# Fitting a minibinder to a helical surface of Cmr5

A binder for this site has to cover nonpolar side chains while accommodating the charges around them. The target is the type III-B CRISPR module-associated protein Cmr5 from Clostridium, and its mostly helical site sets isoleucine, proline, leucine and valine among acidic and basic residues. Burying the nonpolar groups is generally favorable, whereas burying a charge without a partner is costly.

Target sequence: MNKREIEKQIPIAIDLIDEFMKIKKFLKKDDEDDEKKLKEIPKEYKGYISNFGASIIQSGLLSTVAFFEANDAKSKSDKQVLMELILRVIDTYNGKKLEWKKKSPFLHYILENNNKQTEEVVINAAIAVKLAMRVFKFTENSES

Starting binder, 64 residues: DPPPTPEEEAAVAEFERMIDRLEAAGDPDAEDLRMYLNVAQMSRGDGRKFRRIMRMLRRELARF

Here is the predicted structure of the unmutated complex.
């Protein structure tokens, strides 16, 4: 873990979270008219970002990204939204030209960059996203 | 977005002193708070981002 590298990515992650809020990426269709929820991150994302980091340690990078990015549903899941957010931080900070139209762009990135440095890159970006989320408010009662 | 006001500059200095005291006391939160202040300072050219971070820091540091 490199604290200087993470610090440089936090502002990037904040900008991307702001953008995701503006284009309603975090919201479910049922919540789109709730102005308060338009300005908050769903509380579940606290758990998802922590589980992502823990899963990398326990099960490895490739299997974790494959699991989080997997989609059997017709719409993007919260885990897929989180994967896009992290990957956009990586893209922006490292200046990569990623293939965003691929079905599994994060998995594609991992496979094309299959080396030890890639795990550190992903972990640093994920930590930056986790820390950036704390700058925003989370929803309180997301059971509905 | 306007640049930091004199009041906001004073807040940066106050937060720095408070975080220095927390670091000296070995407070487990001090490292993360320092990092957020560093990020706020890196974001001075983006007033919206700067103010979001400063607002969060004010909230966190008010508990001490």
């Amino acid at each position: 873990m490199n604290k200087r590298e993470i610090e440089k990515q936090i502002p990037i992650a904040i900008d991307l979270i702001d953008e995701f809020m503006k284009i309603k990426k975090f919201l479910k269709k049922d919540d789109e008219d709730d102005e308060k929820k338009l300005k908050e991150i769903p509380k579940e994302y606290k758990g998802y970002i922590s589980n992502f980091g823990a899963s990398i340690i326990q099960s490895g990078l490739l299997s974790t990204v494959a699991f989080f990015e997997a989609n059997d549903a017709k719409s993007k899941s919260d885990k897929q939204v989180l994967m896009e957010l992290i990957l956009r931080v990586i893209d922006t900070y490292n200046g990569k030209k990623l293939e965003w139209k691929k079905k599994s762009p994060f998995l594609h990135y991992i496979l094309e960059n299959n080396n030890k440095q890639t795990e550190e890159v992903v972990i640093n970006a994920a930590i930056a996203v986790k820390l950036a989320m704390r700058v925003f408010k989370f929803t309180e009662n997301s059971e509905s | 977005d306007p640049p930091p006001t004199p009041e906001e500059e004073a807040a940066v200095a106050e937060f720095e002193r408070m975080i220095d005291r927390l670091e000296a006391a070995g407070d487990p939160d001090a490292e993360d708070l320092r990092m957020y202040l560093n990020v706020a300072q890196m974001s001075r050219g983006d007033g919206r981002k700067f103010r979001r971070i400063m607002r969060m820091l004010r909230r966190e540091l008010a508990r001490f």

All structures and outcomes here are computed, and none has been confirmed by experiment. The binder faces the target with helices 2 and 3 and the loop between them. Each variant is made from the working design, meaning the best design so far, and is compared with it.

## Helix 3 and the loop before it

The substitution E60W replaces a helix 3 glutamate that only grazes target R134. The model estimates that it does not change binding, so E60 stays. The tryptophan rests against R134, while binder N38 loses its hydrogen bond to target E7. An added contact need not bring a net gain.

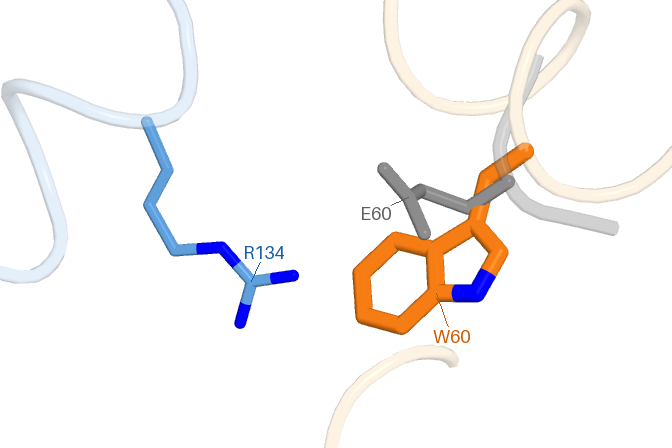
E60W near target R134, with the old side chain gray, the new one orange and the target residue blue. In every panel, a dashed line is a polar contact in that particular model; some don't hold up in repeat predictions, and the text doesn't count them.

Binder D46, in the loop, lies close to the like charge of target D15. If D46E is made, the binder is predicted to bind equally well, and the working design is unchanged. The longer glutamate still places a negative charge near D15, so any repulsion probably persists.

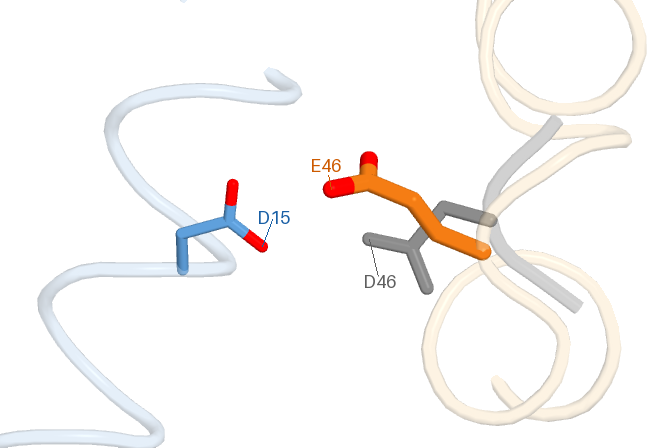
D46E beside target D15.

M56Y puts an aromatic ring where a helix 3 methionine rests on target V135. This variant is flagged as probably binding more tightly, and it becomes the working design. Tyrosine keeps the V135 contact and also reaches target R134. Its broad face plausibly covers the long arginine side chain better than a narrow methionine can.

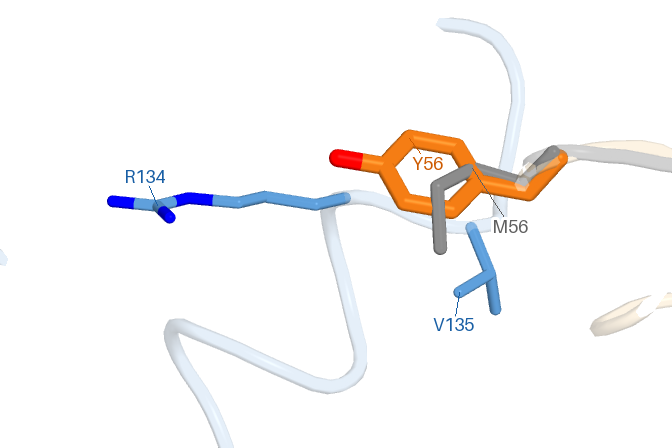
M56Y with target R134 and V135.

Binder R52 forms a salt bridge with target D18 and lies against target V135 and F136. Introducing R52W lowers the predicted affinity, so arginine is retained. Tryptophan contacts target I14, D18 and F136 without the salt bridge. Binder K49 gains packing against target D15 but loses its hydrogen bond to the backbone of target P11, which suggests that the rigid, bulky ring disturbs its neighbor.

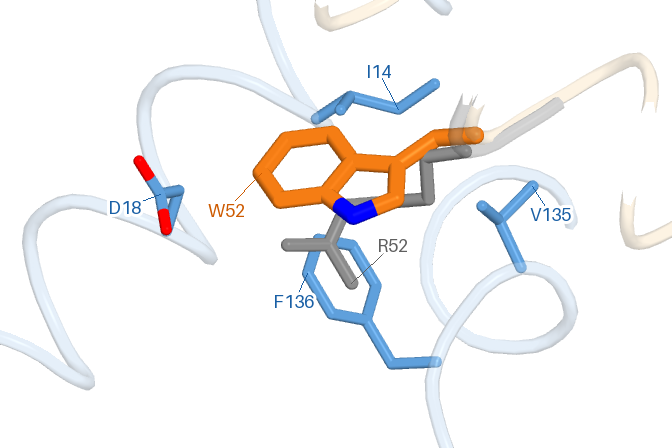
R52W among target I14, D18, V135 and F136.

K49E reverses the charge of that neighbor, a lysine that lies along target P11 and I14, donates a hydrogen bond to the P11 backbone and pairs with target D15. The model estimates that binding is greatly diminished, and the variant is discarded. No reliable bound arrangement emerges. The likely reason is that glutamate cannot donate the hydrogen bond and would repel D15.

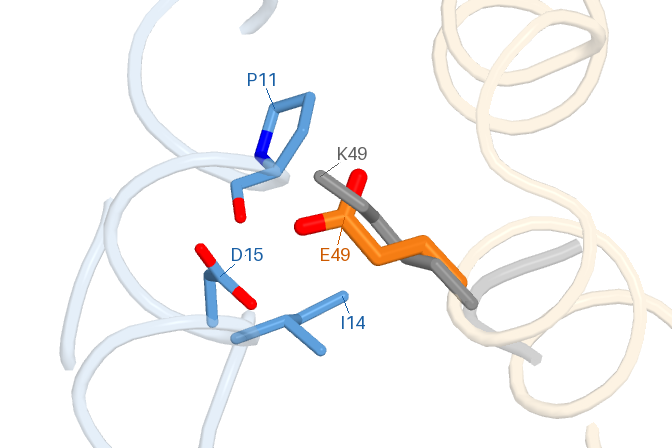
K49E with target P11, I14 and D15.

## Both helices and the nonpolar patch

Y36F+N38G+K49E+I53V combines the same charge reversal with changes on both helices. Binder Y36 touches target L131 and V135 and hydrogen bonds to the L131 backbone, binder N38 hydrogen bonds to target E7, and binder I53 sits on target I14. If these substitutions are made, the binder is expected to bind far worse, and none is kept. The model cannot place it with confidence. Because K49E alone does similar damage, the result says little about the other substitutions.

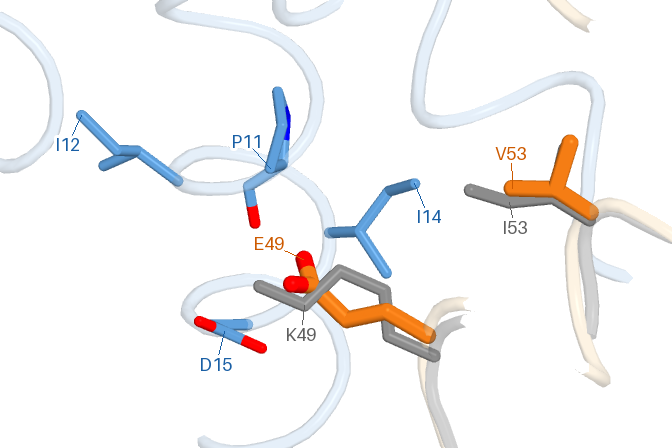
K49E and I53V, overlaid on the earlier design's pose, with target P11, I12, I14 and D15.

Y56W enlarges the ring that covers target R134 and V135. Its predicted binding is probably indistinguishable from that of the working design, which keeps tyrosine. Tryptophan preserves both contacts and adds a hydrogen bond to the R134 backbone, while binder K49 gains packing against target D15. Either ring seems to serve, and the contacts do not explain why the additions bring no benefit.

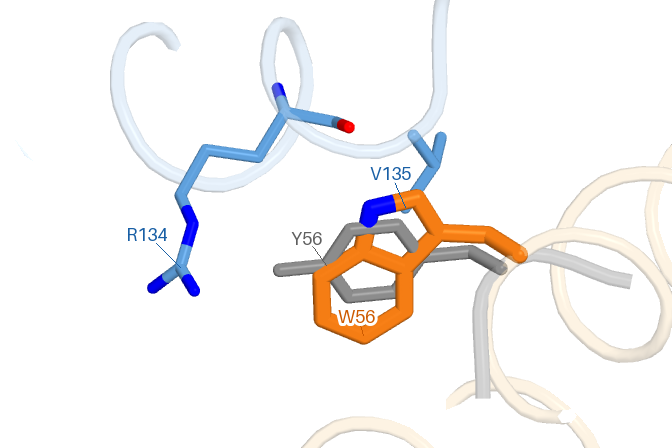
Y56W against target R134 and V135.

On helix 2, Y36L replaces the tyrosine that touches target L131 and V135 and hydrogen bonds to the L131 backbone. Introducing it raises the predicted affinity by a large margin, and L36 joins Y56 in the working design. Leucine gives up the hydrogen bond but contacts target I10 as well as L131 and V135. Binder D32 now touches L131, while binder M35 leaves I10. A compact, branched side chain apparently fits this aliphatic patch well enough to outweigh the lost polar bond.

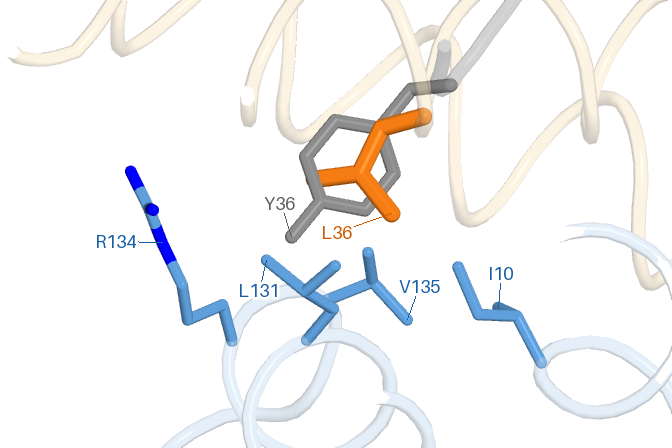
Y36L among target I10, L131, R134 and V135.

M35L+M42A+K49R+Y56A again alters both helices. Binder M35 lies against target K3, E7 and L131, and binder M42 against E7. Binder K49 holds target P11, I14 and D15, while binder Y56 covers target R134 and V135, now with a hydrogen bond to R134. The model estimates that the combination diminishes binding, so it is set aside.

In the binder, L35 keeps its predecessor's partners, A42 has no lasting contact, and A56 touches only target V135. Binder R49 retains P11 packing and the D15 salt bridge, but neither I14 nor the backbone hydrogen bond, and binder L36 loses target I10 and V135. Elsewhere, binder D32 pairs with target K130, binder R59 hydrogen bonds to the backbone of target R134 and F136, and binder D46 is no longer close to D15. These gains seem unable to offset the losses, although no single substitution can be blamed.

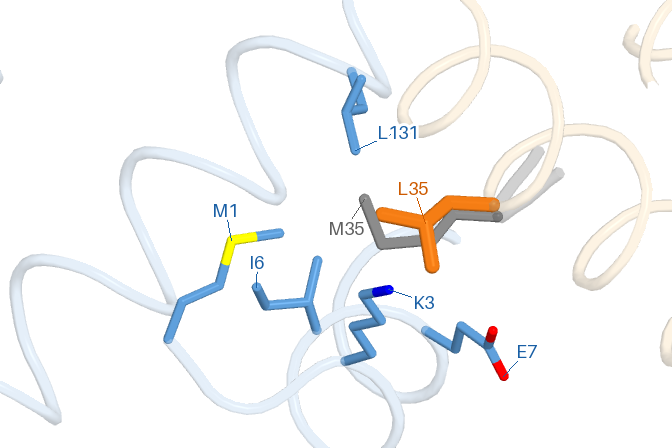
M35L with target M1, K3, I6, E7 and L131.

M35L+L36A+M42Y+K49I changes the same two methionines and lysine, together with the leucine seated on target I10, L131 and V135. If this set is made, the binder is predicted to bind far worse, and the working design stands. There is no dependable complex to inspect. Alanine would cover less of the nonpolar patch and isoleucine cannot make lysine's polar bonds, so both may contribute.

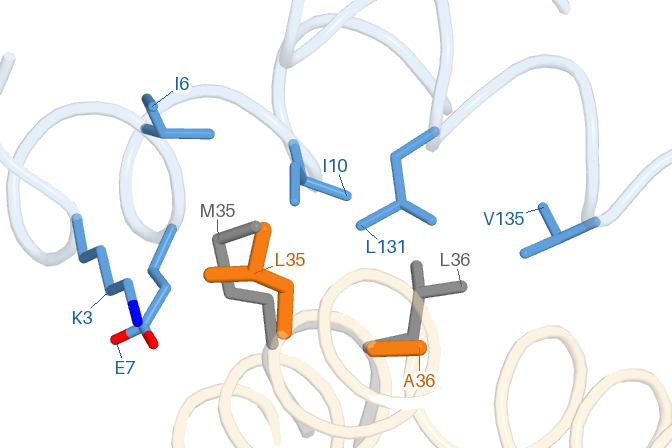
M35L and L36A with target K3, I6, E7, I10, L131 and V135.

## The near end of helix 3

R48K exchanges one positive side chain for another at a position that only brushes target D18. The model flags it as probably no different in binding, and R48 remains. Lysine is just as marginal a neighbor of D18, so the swap presumably alters little that the target encounters.

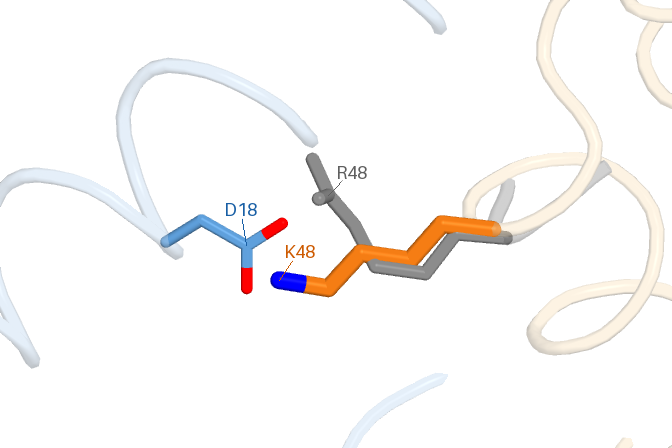
R48K near target D18.

## The middle of helix 2

Binder V39 nestles against target E7, I10 and P11. Introducing V39P sharply lowers the predicted affinity, and the variant is dropped. The model finds no convincing placement for the binder. Proline lacks the amide hydrogen needed within a helix, so it probably distorts the segment that also presents binder M35 and L36.

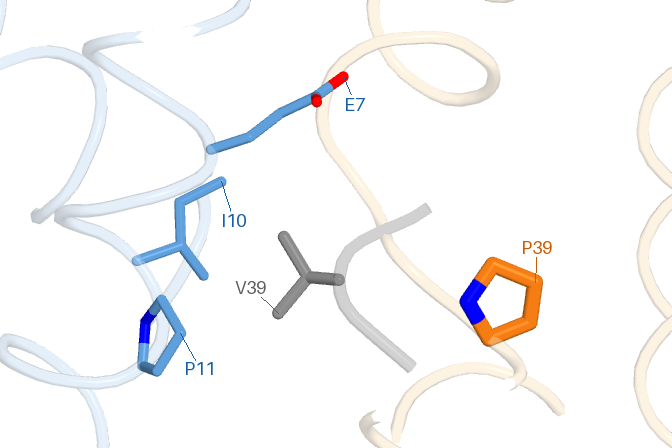
V39P, overlaid on the earlier design's pose, with target E7, I10 and P11.

V39A trims the same valine, with the same partners, to a methyl side chain. The model estimates that binding is about unchanged, so the working design is not replaced. Alanine still touches target I10 and P11, though not E7, and binder L36 loses target V135. Taken with the proline result, this suggests that a regular helix matters more here than valine's bulk.

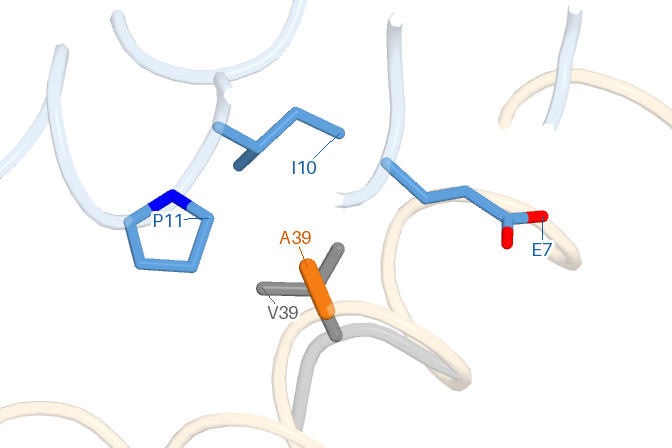
V39A with target E7, I10 and P11.

M35L, on its own, replaces the methionine that spans target K3, E7 and L131. If it is made, the binder is expected to bind worse, so M35 is kept. Leucine holds K3 and E7 but loses L131. The longer, flexible methionine may bridge these parts of the target more easily, although leucine does reach L131 in M35L+M42A+K49R+Y56A, so its fit depends on context.

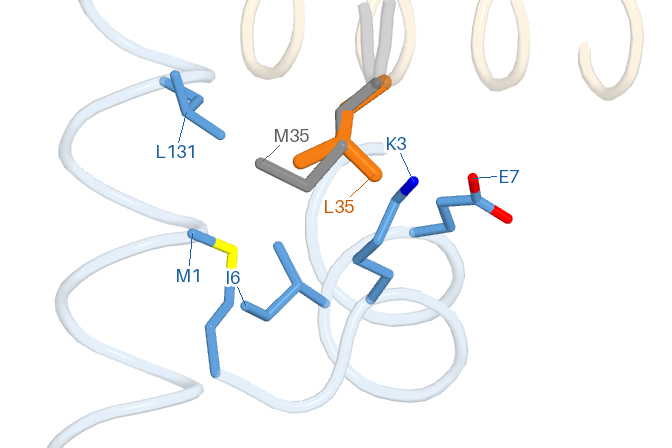
M35L beside target M1, K3, I6, E7 and L131.

## The surface around target R134 and V135

Y56L removes the ring that covers target R134 and V135 and the hydrogen bond to R134. It is flagged as probably binding more loosely than the working design and is not adopted. Leucine still touches both residues, and binder E60 gains a salt bridge with R134. However, binder L36 loses target I10 and V135, and binder K49 loses its hydrogen bond to target P11. Since tyrosine and tryptophan perform alike while methionine and leucine fall short, an aromatic ring may help seat the wider interface.

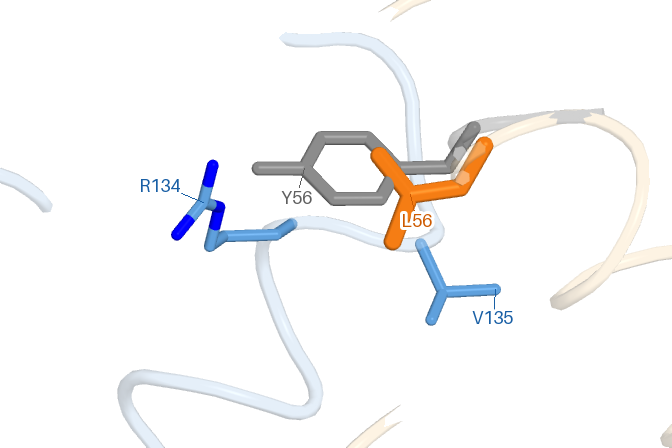
Y56L against target R134 and V135.

M35L+L36F+S43A+Y56L joins the two preceding substitutions to changes at binder L36, which contacts target I10, L131 and V135, and binder S43, which skims target P11. Introducing the set greatly lowers the predicted affinity, and it is rejected. Binder L35 again misses L131, and binder F36 touches L131 and target R134 but neither I10 nor V135. Binder A43 makes no persistent contact, L56 only grazes its target partners, and E60 pairs with R134. Phenylalanine misses I10 just as tyrosine does, hinting that rings fit position 36 poorly, but M35L and Y56L each carry a penalty of their own.

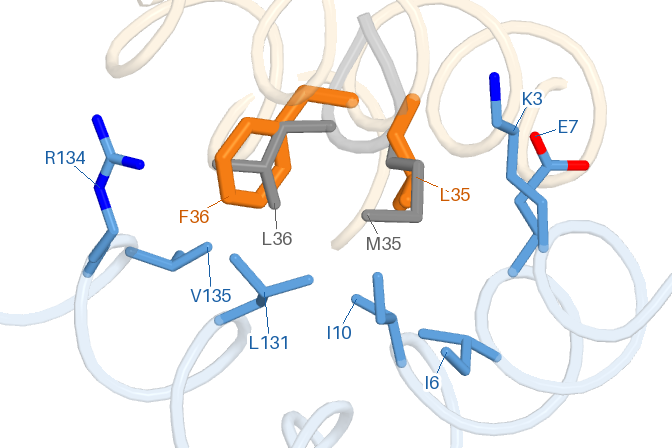
M35L and L36F with target K3, I6, E7, I10, L131, R134 and V135.

## The connecting loop and the rim

V39A+D46N+G47P+R52M spans the turn between the helices. Beforehand, binder V39 touches target E7, I10 and P11, binder D46 sits near target D15, and binder G47 has no stable contact. Binder R52 pairs with target D18 and rests on target V135 and F136. The model estimates that the combination boosts binding, and all four substitutions enter the working design.

Binder A39 touches target I10 and P11, binder M52 rests on target F136, and neither N46 nor P47 engages the target steadily. Binder L36 loses target V135, and binder Y56 loses its hydrogen bond to target R134, so added contacts do not explain the gain. Asparagine may relieve repulsion from D15, and proline may stiffen the start of helix 3, where its missing amide hydrogen costs little. V39A alone is neutral and the others are not tested singly, so the credit belongs to the set.

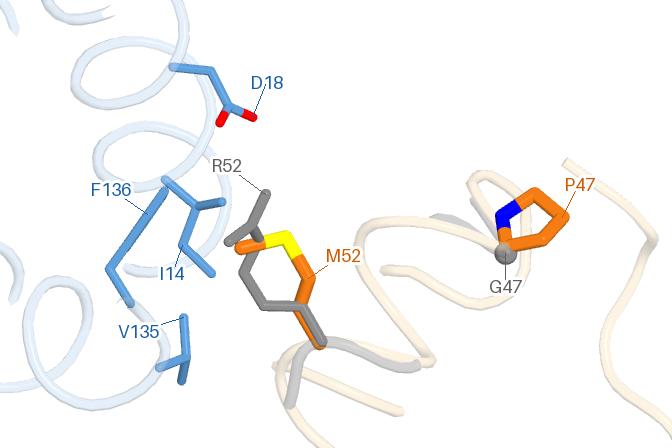
R52M and G47P with target I14, D18, V135 and F136.

Binder R63, at the far end of helix 3, makes no sustained contact with the target. If R63K is made, the binder is predicted to bind equally well, and arginine stays. Lysine also finds no steady partner, which probably explains the indifference.

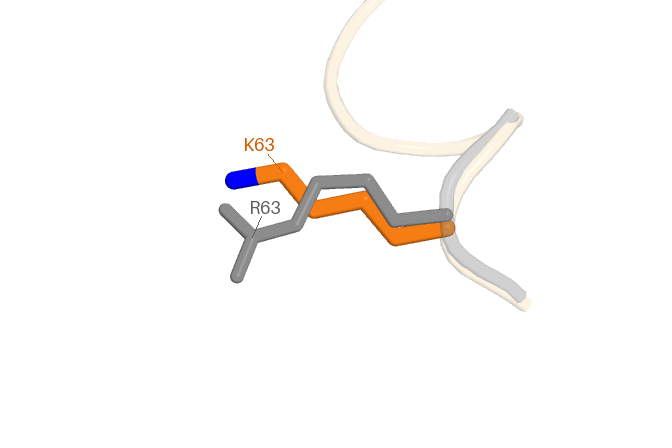
R63K, with no target residue close enough to be drawn.

D32S shortens a helix 2 aspartate that touches target L131 and forms a salt bridge with target R134. The model flags its binding as probably indistinguishable from that of the working design, so D32 is retained. Serine hydrogen bonds to R134, which may be an adequate replacement for the charge pair.

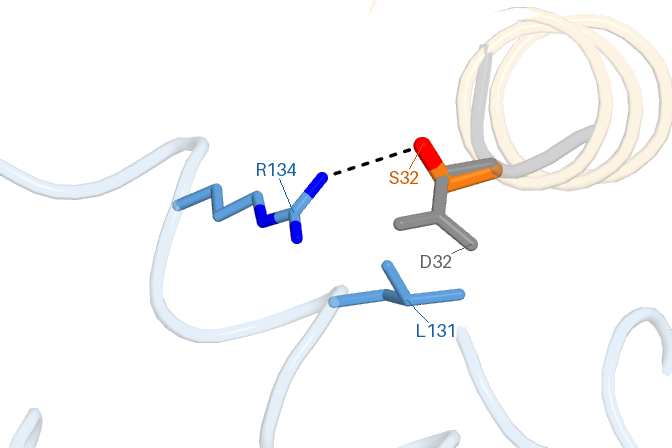
D32S with target L131 and R134.

## The interface as a whole

The best design overall carries Y36L+V39A+D46N+G47P+R52M+M56Y. It is predicted to bind far better than the starting binder, and its interface is modelled with confidence.

Final sequence: DPPPTPEEEAAVAEFERMIDRLEAAGDPDAEDLRMLLNAAQMSRGNPRKFRMIMRYLRRELARF

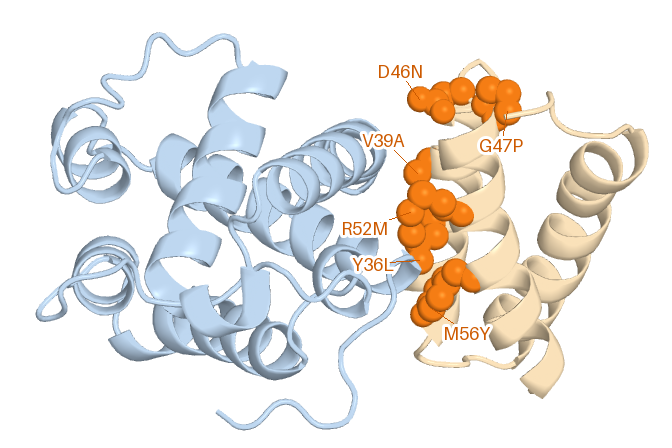
The whole final complex, with the target pale blue, the binder pale orange and the side chains that differ from the start as orange spheres.

The predictions favor an interface carried by binder positions 35, 36, 49 and 56. Position 36 prefers leucine to tyrosine against target I10 and L131, and position 35 prefers methionine, which stretches across target K3, I6, E7 and L131. Position 49 favors lysine, whose hydrocarbon stem lies on target P11 and I14 while its amine engages the P11 backbone and target D15. Position 56 favors an aromatic ring over target R134 and V135.

Around these, binder position 39 accepts alanine or valine, and position 32 accepts aspartate or serine. Binder I53 covers target I14, binder N38 and M42 meet target E7, and binder E31 and R48 pair with target K3 and D18 respectively, although the individual worth of these contacts is not established. Binder N46, P47 and M52 are favored as a group with A39.

The predictions argue against an acid at position 49, proline at position 39 within helix 2, tryptophan at position 52, and leucine at position 35 or 56. On this surface, they favor a close nonpolar fit and a well-placed lysine over the accumulation of extra polar bonds.